Engineer: A glutamate sits among the valines, leucines and threonines on the strands of our site on ketopantoate hydroxymethyltransferase from Paenibacillus. The target sequence is: MDQEILNDLALHLNSRITKVVLNGVYEITDFIVKEVTASTVVLNFLIPADDVSLVTLIEVKGDNLRISSKPVNVPITSDNLMLETFDITEVTN

The binder is a nanobody, which starts as: QLQLVESGGGLVQPGGSLRLSCEASGFTYYIYLMGWYRQAPGKQRELVAFISDGGKIYYADSVKGRFTISRDNAKNTVYLQMNSLRPEDTAIYYCATFALLSGDPRDIKQYWGKGTPVTVSS

This is the structural model for those sequences.
Amino acid sequence: MDQEILNDLALHLNSRITKVVLNGVYEITDFIVKEVTASTVVLNFLIPADDVSLVTLIEVKGDNLRISSKPVNVPITSDNLMLETFDITEVTN
Amino acid sequence: QLQLVESGGGLVQPGGSLRLSCEASGFTYYIYLMGWYRQAPGKQRELVAFISDGGKIYYADSVKGRFTISRDNAKNTVYLQMNSLRPEDTAIYYCATFALLSGDPRDIKQYWGKGTPVTVSS
Repeated sequence: MDQEILNDLALHLNSRITKVVLNGVYEITDFIVKEVTASTVVLNFLIPADDVSLVTLIEVKGDNLRISSKPVNVPITSDNLMLETFDITEVTN
Repeated sequence: QLQLVESGGGLVQPGGSLRLSCEASGFTYYIYLMGWYRQAPGKQRELVAFISDGGKIYYADSVKGRFTISRDNAKNTVYLQMNSLRPEDTAIYYCATFALLSGDPRDIKQYWGKGTPVTVSS
């Protein structure tokens, strides 16, 4: 698959992402970085320690769409900078 | 490889000022953000400030209003102006980036400098 097509798919995925939801309840809509490099969507976002003390679930979502759901165990003792990436690759079997 | 070289640390009296610099050198494909962490003896490393490629800036509450981060994109250099320093600011200050060094997106990760010590003491 041509790298140009993989880049287009990543751009489309990035356009569908609107928020990160922590623990099913805490929403982050103001991303520090939300970009596509090559075929990878790169997300950086800040978890404020004043609002969240333990992260047990990280969901990446769009409008009426769950893009990913990841169980974690991350204590938040000070403001925490998180990186999430989505790499679009072709599967060959 | 990417090398992060910090400078500008030292000993300073309470109320004084220091300016830290960090130059990124070596092969990089893209730098998403540059910033500073610090680690005092016996404590966890904590985020102090960062600046993204899009110009977004963060300061930890403990330094807000006293520290100023800036960058010079032509030199791949980030600066931390630290004013009104307190003994609680004593730490090793680490430059850090989220960067891509190659065309392989799996290499997007955080890179660290060696640190520059800052001591605020009478």

Analyst: Numbering runs sequentially along each chain, with no antibody scheme. Every structure and effect here comes from computation, not from experiment. Each mutant is compared with the parent, the best design up to that point.

Engineer: Take F50E with L100I. Binder F50, in CDR2, lies against target I32 and L81, while L100, in CDR3, grazes target T37.

Analyst: Predicted affinity falls sharply, and no reliable pose emerges. A charge between two hydrophobic side chains is probably costly, though L100I may share the blame.

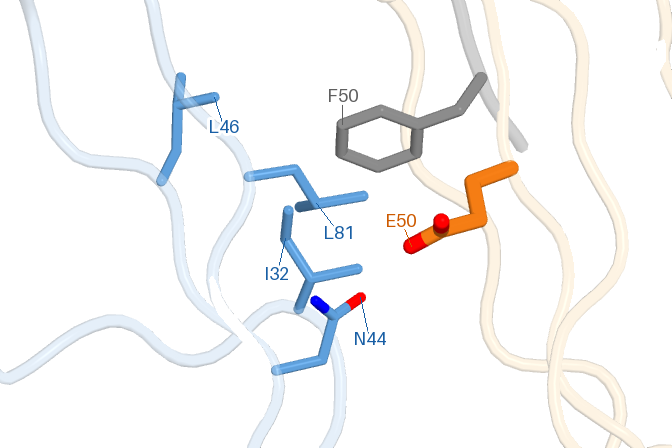
F50E beside target I32, N44, L46 and L81, with the old side chain gray, the new one orange and target residues blue. These views use one predicted model apiece and draw its polar contacts as dashes; only those that persist from model to model count as bonds in the text.

Engineer: What about K56L with Y58R, in CDR2? K56 forms a salt bridge with target D30, hydrogen-bonds to the F31 backbone and touches I32. Y58 rests on target L46 and D79, hydrogen-bonding to the latter.

Analyst: There is a large fall in predicted affinity, and the binder's placement becomes uncertain. Leucine cannot make lysine's polar bonds, and arginine lacks tyrosine's ring. Either loss could matter.

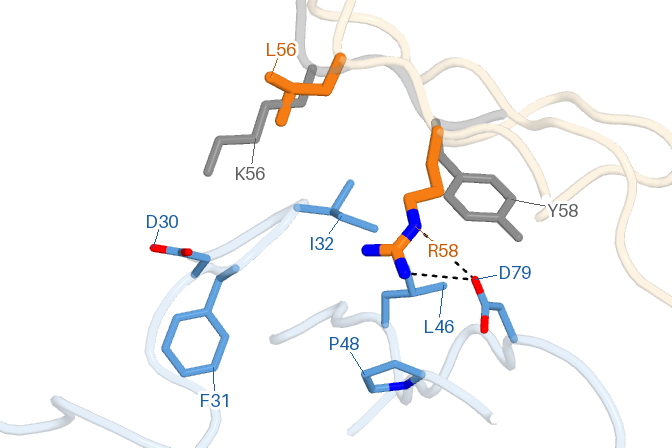
K56L and Y58R with target D30, F31, I32, L46 and D79.

Engineer: And F50Y with D53G? F50 covers target I32 and L81, and binder D53, also in CDR2, sits near that glutamate, target E35.

Analyst: Predicted affinity falls steeply, without a dependable pose. The added hydroxyl may be hard to bury, or glycine may loosen the loop.

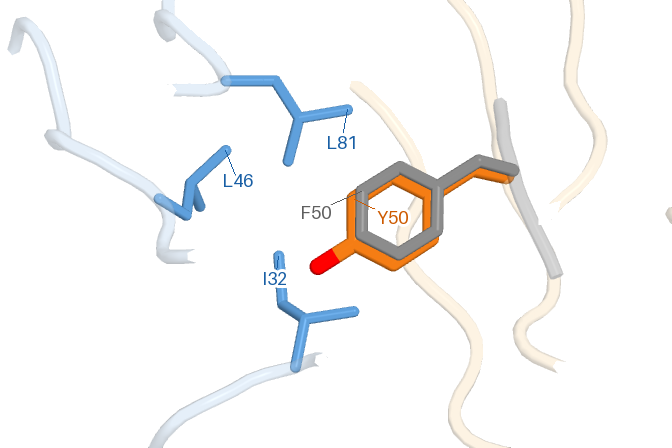
F50Y with target I32, L46 and L81.

Engineer: In CDR1, binder L33 leans on target N44. What does L33V do?

Analyst: Predicted affinity rises, and this mutant becomes the parent. The valine only brushes target V33, N44 and L81. A shorter side chain may let the surrounding residues settle better against the strands.

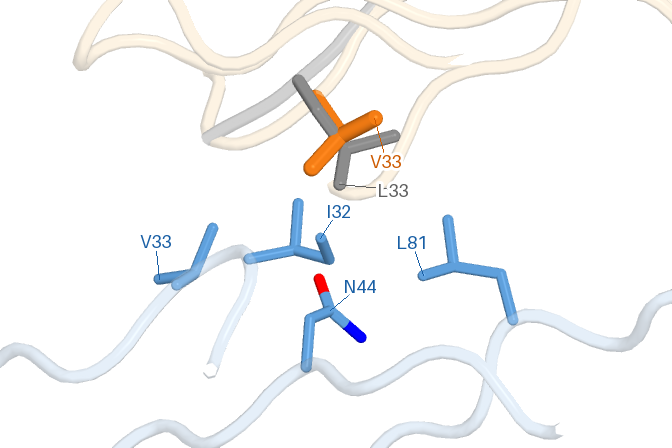
Binder L33V with target I32, V33, N44 and L81.

Engineer: Binder Y30, in CDR1, just reaches target E35. How does Y30R fare?

Analyst: Predicted affinity falls. The arginine forms a salt bridge with E35, and binder R106 gains one with target D87, but binder Y32 loses target V42 and binder F98 loses target N44. The lost packing seems to outweigh the charge pairing.

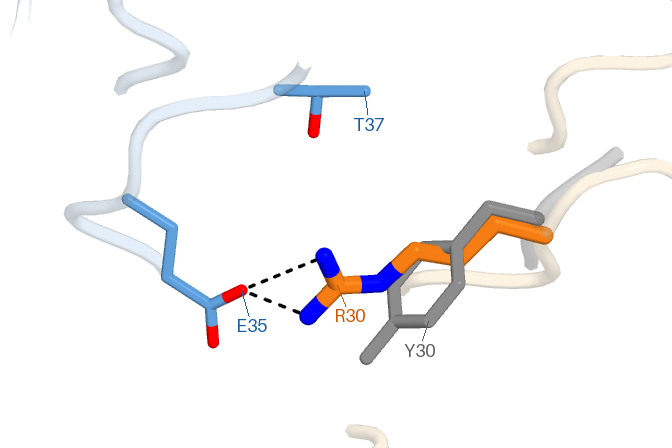
Y30R with target E35 and T37.

Engineer: Suppose V33L comes with D53K. Binder V33 lightly touches target V33, N44 and L81, and binder D53 faces the like charge of target E35.

Analyst: This pair makes predicted affinity fall. The leucine meets target I32, V33 and N44, while the lysine finds no lasting partner. Binder Y30 gains a hydrogen bond to target E35, but binder F50 and I108 lose target I32 and L83, respectively. Leucine may prop its neighbors away, which fits the earlier comparison with valine.

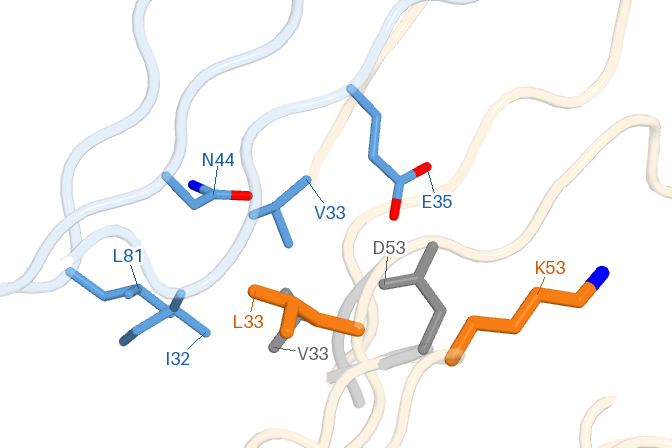
Binder V33L and D53K with target I32, V33, E35 and N44.

Engineer: What if D53S alone removes the negative charge near target E35?

Analyst: Predicted affinity holds about level, so the parent keeps D53. Both the serine and binder Y30 hydrogen-bond to E35. Perhaps water already softens the repulsion and competes with the new bonds.

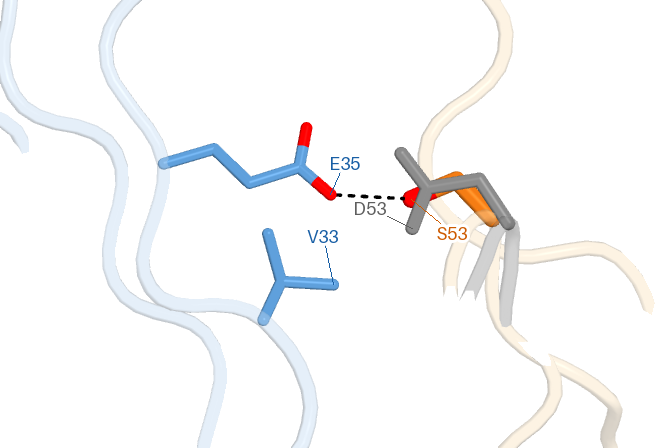
D53S with target V33 and E35.

Engineer: Consider Y29I with F98R. Y29, in CDR1, rests on target T37, and binder F98, in CDR3, spans target N44, L81 and L83.

Analyst: Predicted affinity falls far below the parent's, with no trustworthy pose. Arginine probably suits the leucine patch poorly, but its effect cannot be separated from that of Y29I.

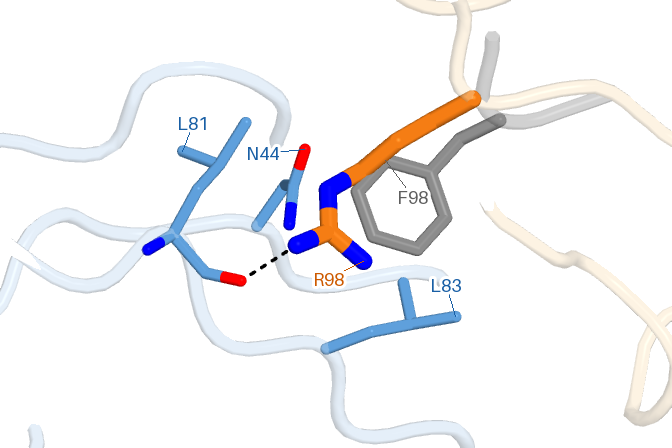
F98R with target N44, L81 and L83.

Engineer: Binder Y32, in CDR1, sits against target V33 and V42 and hydrogen-bonds to T37. What happens with Y32F?

Analyst: A fall in predicted affinity follows. The ring still touches target V33, T37 and V42, but the hydrogen bond is gone, and binder I108 loses target V42. The hydroxyl likely helps hold this region in position.

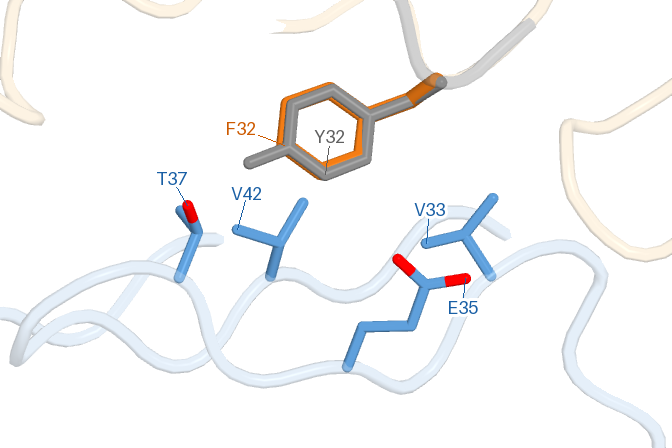
Y32F with target V33, E35, T37 and V42.

Engineer: Binder S52, in CDR2, skims target I32 and V33. What comes of S52Y?

Analyst: Predicted affinity falls heavily, and the binder has no settled placement. Serine already reaches the target's strand, so there is probably too little room for an aromatic ring.

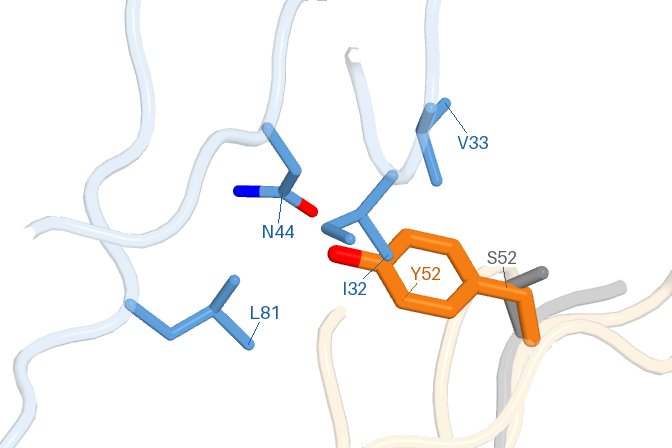
S52Y laid onto the parent's pose, with target I32, V33, N44 and L81.

Engineer: And Y32W with Y58N? That replaces the tyrosine on target V33, T37 and V42, and the one on target L46 and D79.

Analyst: Predicted affinity falls a long way, and the complex has no clear arrangement. Tryptophan may be too bulky for the first spot, and asparagine too short for the second. Either replacement, or both, could be responsible.

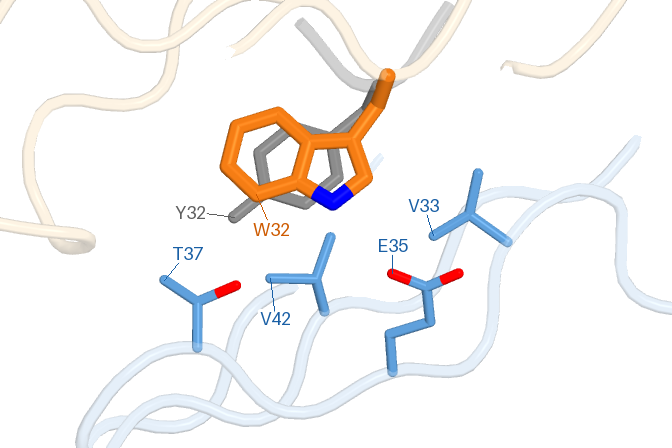
Y32W with target V33, E35, T37 and V42.

Engineer: How about Y32N with R106Q? Y32 has its ring on target V33 and V42 and its hydrogen bond to T37, while binder R106, in CDR3, lies along target D87.

Analyst: Here predicted affinity falls. Of the tyrosine's partners, asparagine keeps only target V33, while the glutamine stays against D87. Binder Y30 picks up a hydrogen bond to target E35 and a contact with T37, and binder D104 comes near the like charge of target D87. Losing the tyrosine's contacts is a plausible cause, as with Y32F, but removing a positive charge beside two aspartates may also hurt.

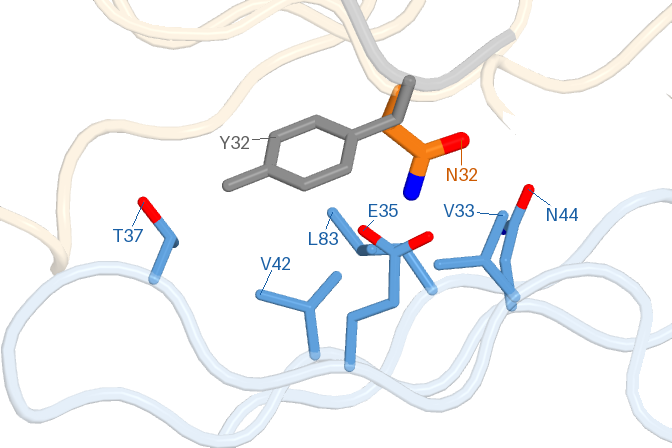
Y32N with target V33, E35, T37, V42, N44 and L83.

Engineer: Take T28I with P105H. Binder T28, in CDR1, has no regular partner on the target, and P105, in CDR3, sits on target T40.

Analyst: Predicted affinity rises, and both replacements join L33V in the parent. The histidine lies against A38 in a target loop, and binder R106 gains a salt bridge with target D87. The isoleucine makes no lasting contact. That suggests a better seated CDR3, though an indirect contribution from T28I cannot be excluded.

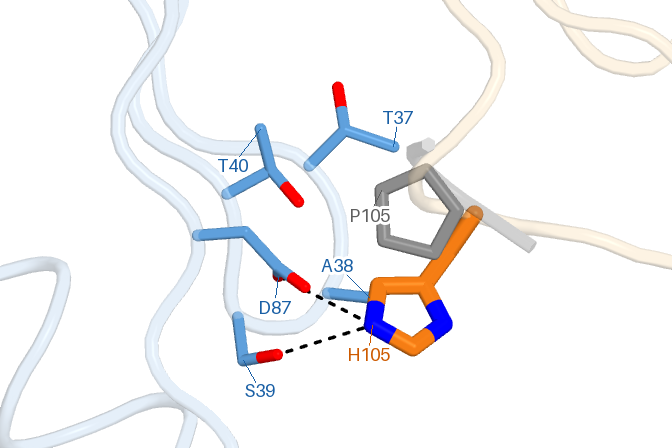
P105H with target T37, A38, S39, T40 and D87.

Engineer: What does Y32L do, putting leucine where the tyrosine meets target V33 and V42 and hydrogen-bonds to T37?

Analyst: The fall in predicted affinity is large, and no pose is convincing. Leucine offers neither a flat ring nor a hydroxyl, so hydrophobic character alone appears insufficient. Its branched shape may also fit badly, since the mutant carrying asparagine here still finds a pose.

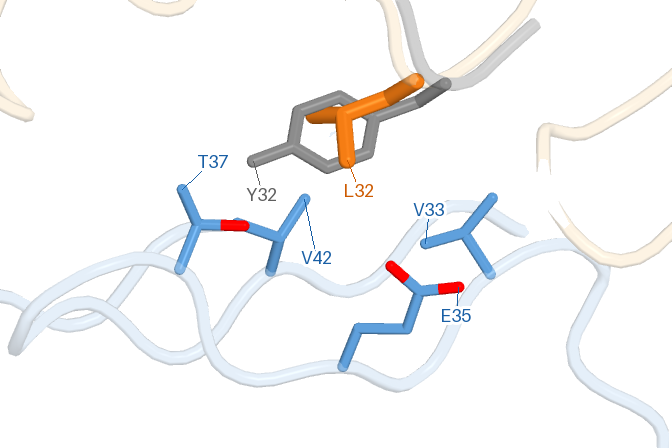
Y32L with target V33, E35, T37 and V42.

Engineer: Suppose F50L is paired with H105L. Binder F50 bridges target I32 and L81, and binder H105 touches target A38.

Analyst: Together they make predicted affinity fall. Binder L50 keeps target L81 but loses I32, binder L105 only grazes target T37 and A38, and binder F98 loses target N44. Each leucine seems to cover less of the target than the ring it replaces, and their costs cannot be told apart.

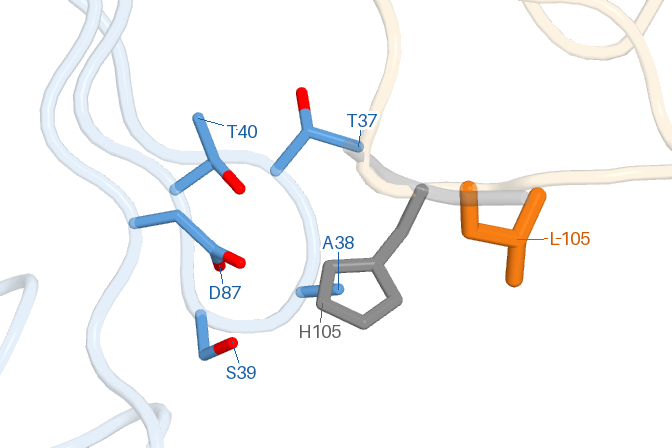
H105L with target T37, A38, S39, T40 and D87.

Engineer: And H105M by itself, replacing the histidine that rests on target A38?

Analyst: Predicted affinity falls with methionine too. It makes only glancing contact with target T37 and T40. A flexible, nonpolar chain probably matches this largely polar turn less well than histidine's compact, polar ring.

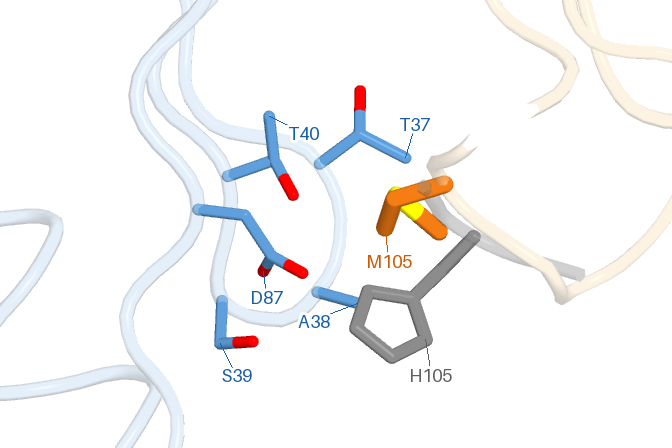
H105M with target T37, A38, S39, T40 and D87.

Engineer: Binder S52 lies just within reach of target I32 and V33. How does S52Q fare?

Analyst: Predicted affinity falls sharply. The glutamine presses against target I32, and binder D53 no longer sits near target E35. Those changes sound helpful, but they may mean that the longer side chain displaces CDR2. Crowding would also account for the result with tyrosine.

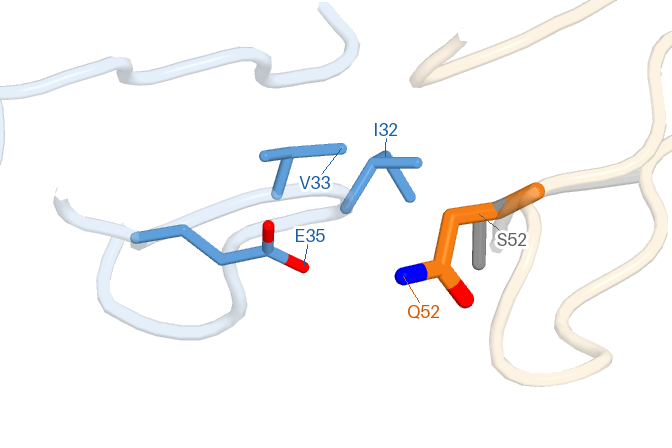
S52Q with target I32, V33 and E35.

Engineer: In CDR1, binder Y29 leans on target T37. What about Y29H?

Analyst: Predicted affinity is essentially unchanged, and the parent keeps Y29. Histidine only brushes T37, so close packing at this spot seems to contribute little.

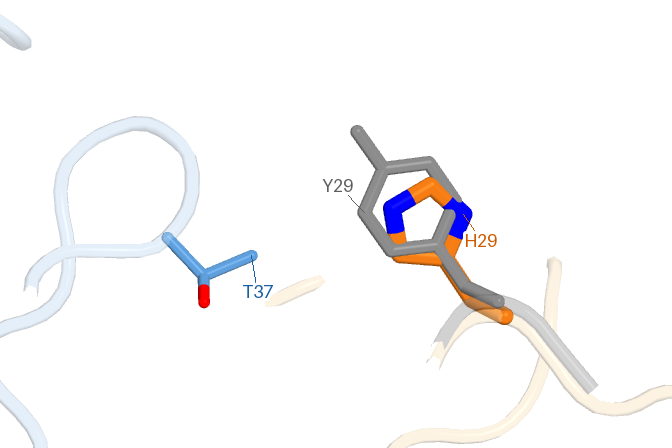
Y29H with target T37.

Engineer: Which design comes out best overall?

Analyst: The one carrying T28I, L33V and P105H. Its predicted affinity is far above that of the start, and its interface is modelled with moderate confidence. Its sequence is: QLQLVESGGGLVQPGGSLRLSCEASGFIYYIYVMGWYRQAPGKQRELVAFISDGGKIYYADSVKGRFTISRDNAKNTVYLQMNSLRPEDTAIYYCATFALLSGDHRDIKQYWGKGTPVTVSS

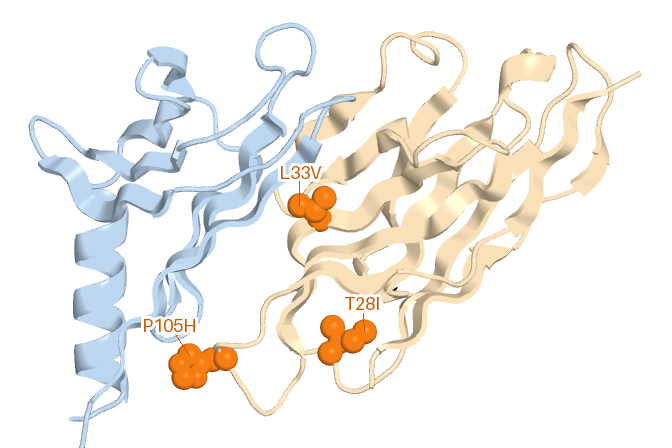
The whole final complex, with the target pale blue, the binder pale orange and the side chains from T28I, L33V and P105H as orange spheres.

Engineer: So what does this target want from a binder?

Analyst: The predictions favor aromatic side chains across its strands. The clearest case is tyrosine at binder position 32, with its ring on target V33 and V42 and a hydrogen bond to T37. They also favor keeping binder F50 on target I32 and L81, binder F98 on target N44, L81 and L83, binder Y58 on target L46 and D79, and binder K56 paired with target D30, though the evidence for those four comes from double mutants.

Among those large residues, the predictions prefer small ones: valine over leucine at binder position 33, and serine at 52. In CDR3 they favor histidine at 105 against target A38, in a design where binder R106 pairs with target D87. Binder position 29 tolerates histidine, and 53 tolerates serine.

They weigh against bulk at 52, giving up the tyrosine at 32, and probably charges on the hydrophobic patch around target L81. Target E35 looks like an inviting partner, but none of the mutants that gain a salt bridge or hydrogen bond to it shows a rise in predicted affinity.